# Changing a nanobody against an ANTAR domain-containing protein

The target is an ANTAR domain-containing protein from Amycolatopsis.

Target sequence: MSETTLSPAASSGSPDPTDDVVAMRDRLRFYRSRAEQLQYALDHRLPIEQAKGILAERYQIDIDAAFELLRSFCRNNNMKIHDVARTLVVQPSEGDRRISC

Starting nanobody, numbered sequentially along the chain: QVQLQESGGGLVQAGGSLRLSCAASGTTYNEDLMGWYRQAPGKERELVASITEGGNTNYADSVKGRFTISRDNAKNTVYLQMNSLKPEDTAVYYCAVALIVPSPGVGFVDYWGQGTQVTVSS

Here is the predicted structure of the unmutated complex.
Amino acid sequence: MSETTLSPAASSGSPDPTDDVVAMRDRLRFYRSRAEQLQYALDHRLPIEQAKGILAERYQIDIDAAFELLRSFCRNNNMKIHDVARTLVVQPSEGDRRISC
Amino acid sequence: QVQLQESGGGLVQAGGSLRLSCAASGTTYNEDLMGWYRQAPGKERELVASITEGGNTNYADSVKGRFTISRDNAKNTVYLQMNSLKPEDTAVYYCAVALIVPSPGVGFVDYWGQGTQVTVSS
């Protein structure tokens, strides 16, 4: 006979502020995860686009020709394109042998 | 490593034509950019035309419609057909090959020919 535990639910009509905080934290966690996923995808593509720009500017060719050079190099040397692109972006002038006699 | 052998230069009247050739030997990888640059007296070397192994071409604005670059991948040879020549085309023309190389780290190597004189008289 303990249904008195139905405590008169005193004013359970008021929202529990702790539930609001939990919902807000879950929403922030969701958006942080989405932002991290988007950032990862951008980081994978950004070096490739930058490497294409470096090649295009160095050799005065369009972006499609630059991409052809990069893809073919990667294929023929069994290298991953994002690794090659990252290398070119980090040290474009130091790995540069612009003129050999 | 890479050796470039140019031919086809000379003296020609304005409005005339010349065909330059450049054979590359010694390359062990085939993802190169071949092209032609020129340098007139007192001026900096400038790109004339370039072509990838896949056939993508680029031209300087000053030669578009008059010059045509082509290559024979089996012979590793690049050609420049120069039509409607003008006195301002007078320069030393250099064949060039650009390679992306894998070591140490990814880099670029540019090879140059000795140059061939093109003189366009009016």

All structures and outcomes here are computed predictions, not measurements, and real binding may differ.

## 1. Position 50

Tryptophan in place of Ser50, in the binder's CDR2 loop, is predicted to destabilize the complex. The small serine only grazes target Ile61, and with tryptophan the model finds no reliable placement for the binder. The large ring probably needs more room than this site offers. The starting nanobody remains the parent, the best design so far.

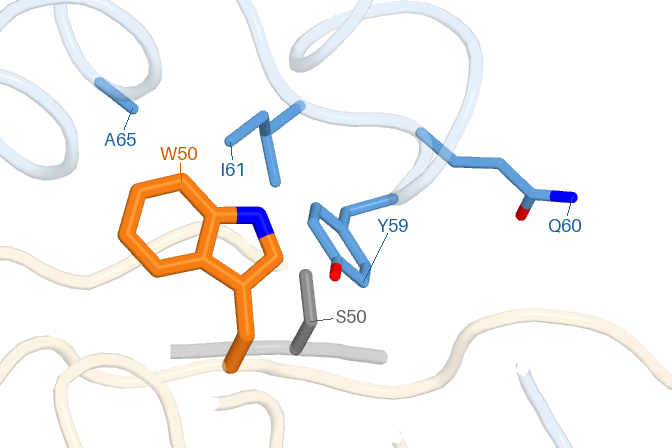
Tryptophan (orange) in place of Ser50 (gray), with target Tyr59, Gln60, Ile61 and Ala65 (blue). Here and below, any dashes link polar atoms that lie close in one sampled model; the discussion ignores those that don't recur across predictions.

## 2. Position 108

With glutamine in place of Phe108 in CDR3, the design comes out behind in the prediction. The parent's phenyl ring rests against target Leu55, Arg58, Tyr59 and Leu88, whereas the new design cannot be docked with confidence. A polar amide is likely a poor substitute on this largely hydrophobic patch.

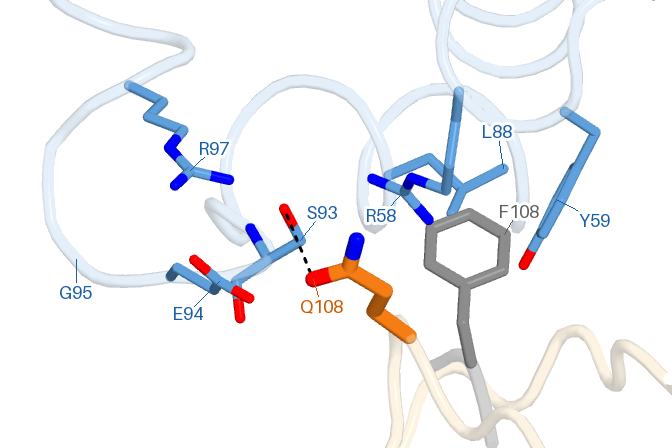
Glutamine in place of Phe108, near target Arg58, Tyr59 and Leu88.

## 3. Positions 100, 105 and 109

This design puts proline in place of Ile100, glutamine in place of Gly105 and methionine in place of Val109, all in CDR3. Together they are predicted to destabilize the complex. In the parent, Ile100 lies against target Leu55, Leu69 and Phe73, Gly105 brushes target Thr87, and Val109 meets target Arg97. The new arrangement is uncertain. Proline may distort the loop and sacrifice packing, but its effect cannot be separated from the others.

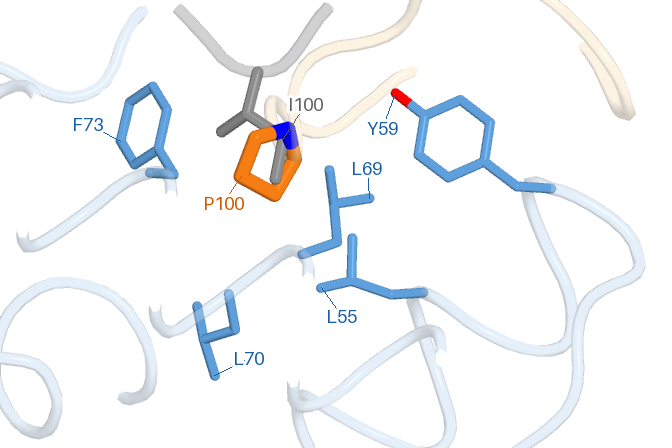
Proline in place of Ile100, near target Leu55, Leu69 and Phe73.

## 4. Position 109

Lysine in place of Val109 in CDR3 is predicted to stabilize the complex. Valine leans on target Arg97, while lysine has no lasting partner on the target, so the contacts do not explain the gain. This design becomes the parent.

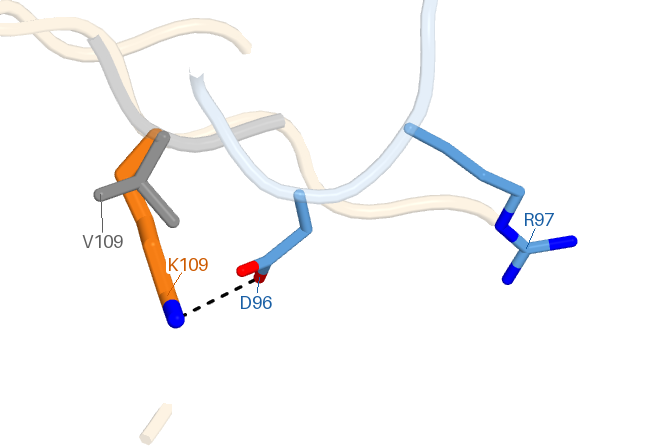
Lysine in place of Val109, with target Asp96 and Arg97.

## 5. Position 108

Glutamate in place of Phe108 comes out far behind in the prediction. The ring that covers target Leu55, Arg58, Tyr59 and Leu88 is gone, and no dependable binding mode emerges. Although the arginine could in principle pair with an acid, the glutamine and glutamate results both suggest that this site needs hydrophobic bulk.

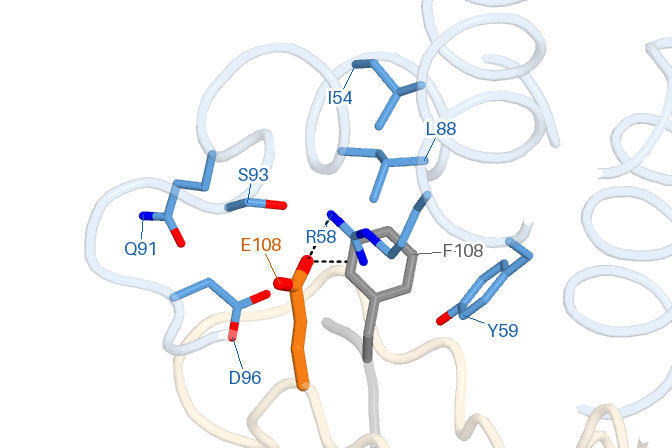
Glutamate in place of Phe108, near target Ile54, Arg58, Tyr59 and Leu88.

## 6. Position 104

Serine in place of Pro104 in CDR3 is predicted to destabilize the complex. Neither residue keeps in touch with the target, so contacts offer no explanation. Proline restricts the backbone and may help hold the loop in a useful shape.

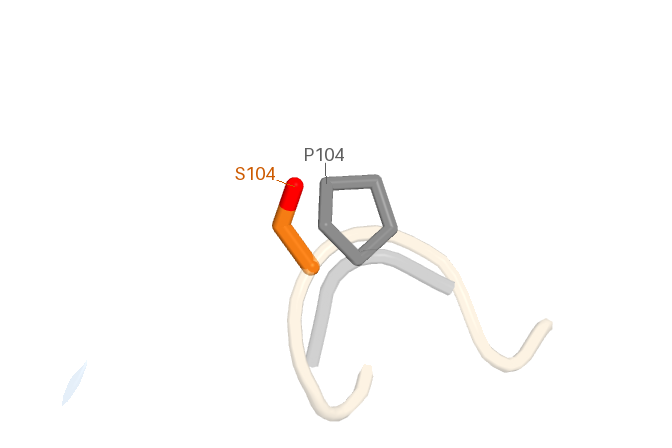
Serine in place of Pro104, with no target residue close enough to draw.

## 7. Position 107

The design with valine in place of Gly107 in CDR3 comes out behind in the prediction. Glycine skims target Ser93, and valine skims target Gln91. Farther away, new hydrogen bonds form, but binder Thr52 and Gly54 lose theirs to target Glu68, and binder Leu33 leaves target Ile61. A branched residue may restrict the loop and alter how the whole binder sits.

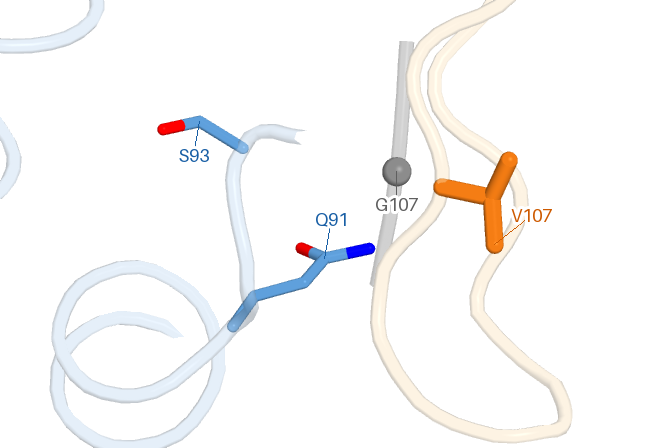
Valine in place of Gly107, with target Gln91 and Ser93.

## 8. Positions 58, 98 and 102

Tyrosine in place of Asn58 in CDR2 joins threonine in place of Ala98 and phenylalanine in place of Pro102 in CDR3. The combination is predicted to destabilize the complex greatly. The original residues touch target Ile61, Tyr59 and Phe73, respectively, and the new design has no trustworthy placement. Each replacement is larger, so crowding is plausible, though no single change can be blamed.

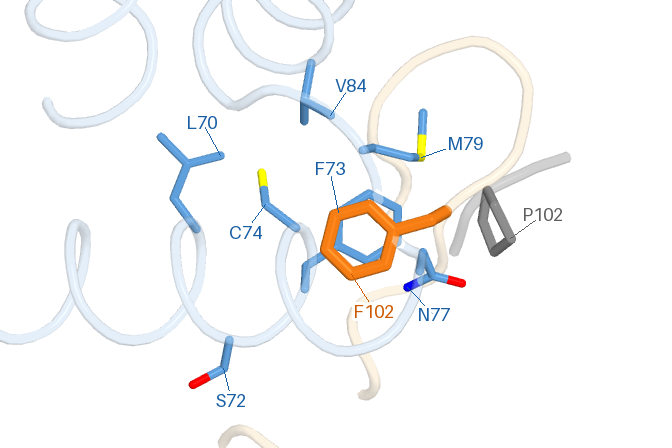
Phenylalanine in place of Pro102, laid onto the parent's pose, near target Phe73, Asn77 and Met79.

## 9. Position 106

Isoleucine in place of Val106 in CDR3 comes out ahead in the prediction. Both side chains nestle among target Phe73, Val84, Thr87 and Leu88, and the backbone of Ile106 adds a hydrogen bond to target Gln91. The extra carbon may fill this mostly hydrophobic site better, outweighing the lost packing of binder Asn58 against target Ile61. The parent now carries Ile106 and Lys109.

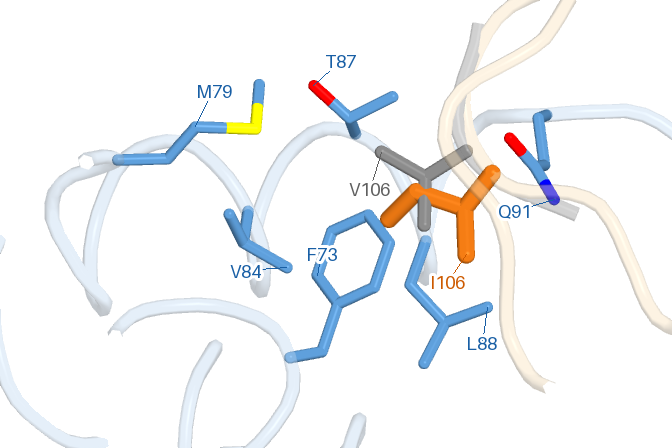
Isoleucine in place of Val106, among target Phe73, Val84, Thr87, Leu88 and Gln91.

## 10. Positions 55, 96 and 105

Leucine in place of Gly55 in CDR2, with glycine in place of Ala96 and proline in place of Gly105 in CDR3, is predicted to destabilize the complex severely. Position 55 loses a faint contact with target Glu68, position 96 has no steady partner before or after, and position 105 still only skims the target near Gln91. These small differences hardly explain the result. Every change adds or removes a glycine, so backbone flexibility may be involved.

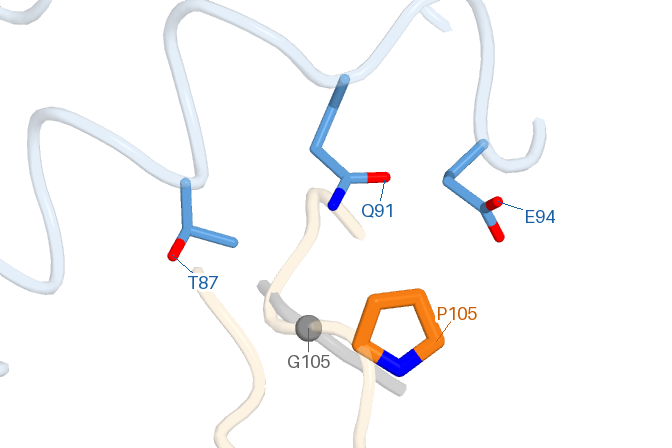
Proline in place of Gly105, with target Thr87, Gln91 and Glu94.

## 11. Positions 98, 100 and 102

Here CDR3 takes histidine in place of Ala98, leucine in place of Ile100 and leucine in place of Pro102. The design comes out ahead in the prediction. Each position keeps its target partners and extends its reach: His98 adds target Ile99 to Tyr59, Leu100 adds target Leu55 to Leu69 and Phe73, and Leu102 adds target Met79 to Phe73 and Asn77. Broader coverage of nonpolar surface is a likely reason, but the credit belongs to the set. All three changes pass into the parent.

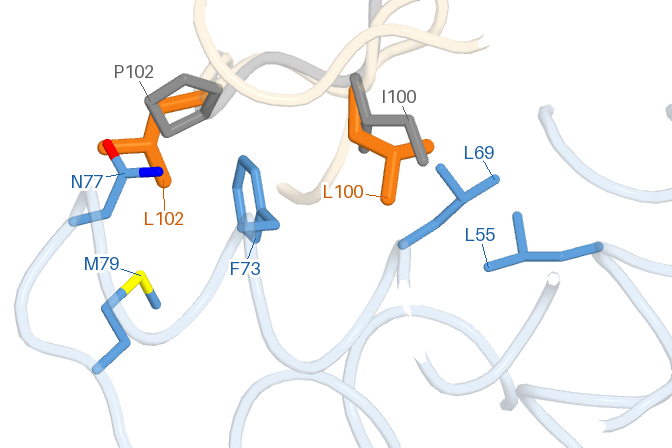
Leucines in place of Ile100 and Pro102, with target Leu55, Leu69, Phe73, Asn77 and Met79.

## 12. Positions 99, 100 and 108

With phenylalanine in place of Leu99, glutamine in place of Leu100 and leucine in place of Phe108, all in CDR3, the design comes out far behind in the prediction. The binder shifts. Position 99, formerly just grazing target Tyr59, takes over target Leu55, Leu69 and Phe73, while Gln100 disengages. Leu108 meets target Phe73 and Ile99 instead of the site Phe108 occupies, and binder Leu102 loses target Phe73. Covering the hydrophobic patch seems insufficient when the surrounding fit is disturbed.

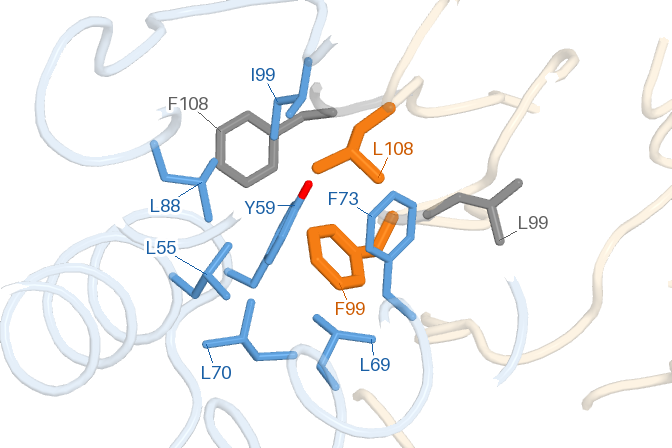
Leucine in place of Phe108 and phenylalanine in place of Leu99, with the parent laid onto the new pose, near target Leu55, Leu69, Phe73 and Ile99.

## 13. Positions 33, 105 and 110

Aspartate in place of Leu33 in CDR1 accompanies serine in place of Gly105 and arginine in place of Asp110 in CDR3. These changes are predicted to destabilize the complex sharply. In the parent, Leu33 sits against target Tyr59, Ile61 and Leu69, Gly105 brushes target Thr87 and Gln91, and Asp110 forms a salt bridge with target Arg58. The model cannot place the new design reliably. A charge on hydrophobic surface and repulsion between arginines could both contribute.

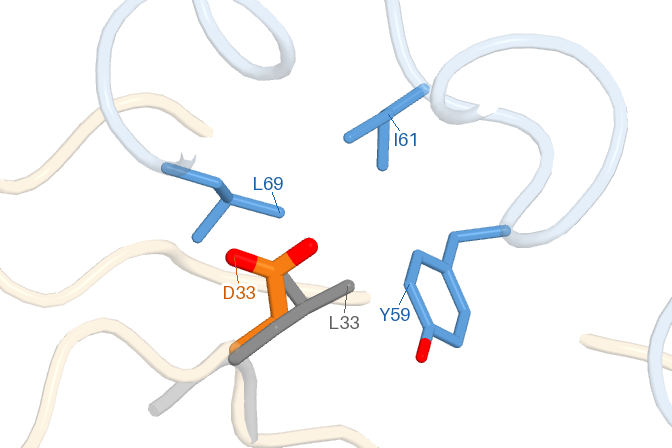
Aspartate in place of Leu33, laid onto the parent's pose, with target Tyr59, Ile61 and Leu69.

## 14. Position 31

Lysine in place of Glu31 in CDR1 comes out about level in the prediction. Glutamate touches target Ser72 and hydrogen bonds to target Asn76, whereas lysine holds neither. A new hydrogen bond from binder Asp32 to target Ser72 may compensate. The parent keeps Glu31.

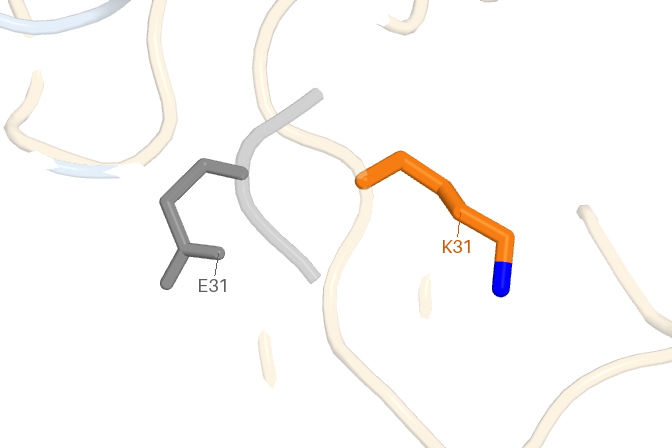
Lysine in place of Glu31, with the parent laid onto the new pose and no target residue close enough to draw.

## 15. Position 56

Leucine in place of Asn56 in CDR2 leaves the predicted stability essentially unchanged. Both residues touch target Ala65, but leucine trades a hydrogen bond to target Glu68 for packing against target Asp64. The exchange appears roughly even, and the parent retains Asn56.

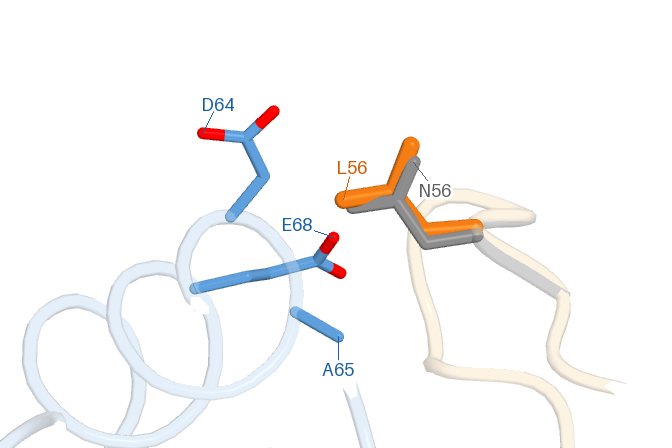
Leucine in place of Asn56, with target Asp64, Ala65 and Glu68.

## 16. Position 106

Lysine in place of Ile106 is predicted to destabilize the complex. Lysine gives up the site formed by target Phe73, Val84, Thr87 and Leu88, along with the backbone hydrogen bond, and only grazes target Gln91 and Glu94. Binder Leu102 moves onto target Val84 and Leu88 but leaves target Asn77 and Met79. The cost of burying a charge probably keeps lysine out, and the parent stays as it is.

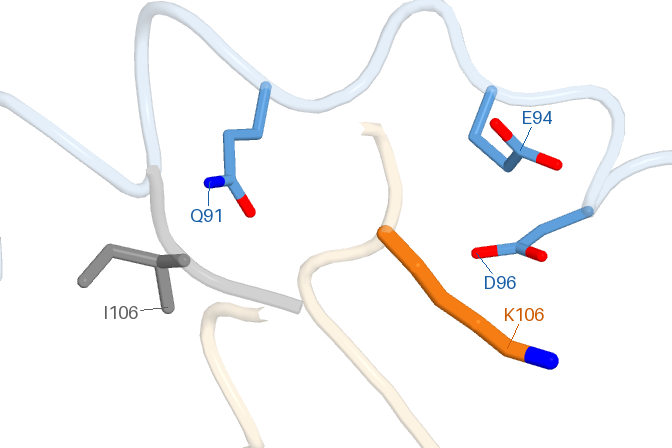
Lysine in place of Ile106, with the parent laid onto the new pose, near target Gln91, Glu94 and Asp96.

## What the predictions favor

Design 11 is the best overall, differing from the start by His98, Leu100, Leu102, Ile106 and Lys109. It comes out far ahead of the starting nanobody in the prediction, with an interface modelled at moderate confidence.

Final sequence: QVQLQESGGGLVQAGGSLRLSCAASGTTYNEDLMGWYRQAPGKERELVASITEGGNTNYADSVKGRFTISRDNAKNTVYLQMNSLKPEDTAVYYCAVHLLVLSPGIGFKDYWGQGTQVTVSS

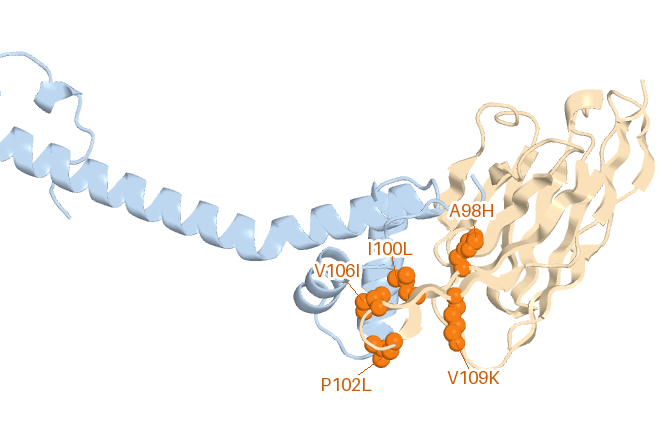
The final complex, with the target pale blue, the binder pale orange and side chains that differ from the start as orange spheres.

The predictions favor a hydrophobic CDR3 spread over the target's helices at Leu55, Leu69, Phe73, Val84 and Leu88. On the binder, that means an aromatic ring at 108, a branched aliphatic residue at 106, with isoleucine ahead of valine, and leucines at 100 and 102, favored as a set with His98.

Around this core, the best design keeps hydrophobic Leu33, the Asp110 salt bridge to target Arg58, and CDR2 hydrogen bonds to target Glu68, although no design proves any of them essential alone. Binder position 31 tolerates lysine and 56 tolerates leucine, while 109 prefers lysine to valine without a steady contact.

The predictions argue against polar or charged side chains in the hydrophobic core, tryptophan at binder position 50, and replacing binder Pro104 or Gly107, which may shape the loop despite making little or no contact with the target.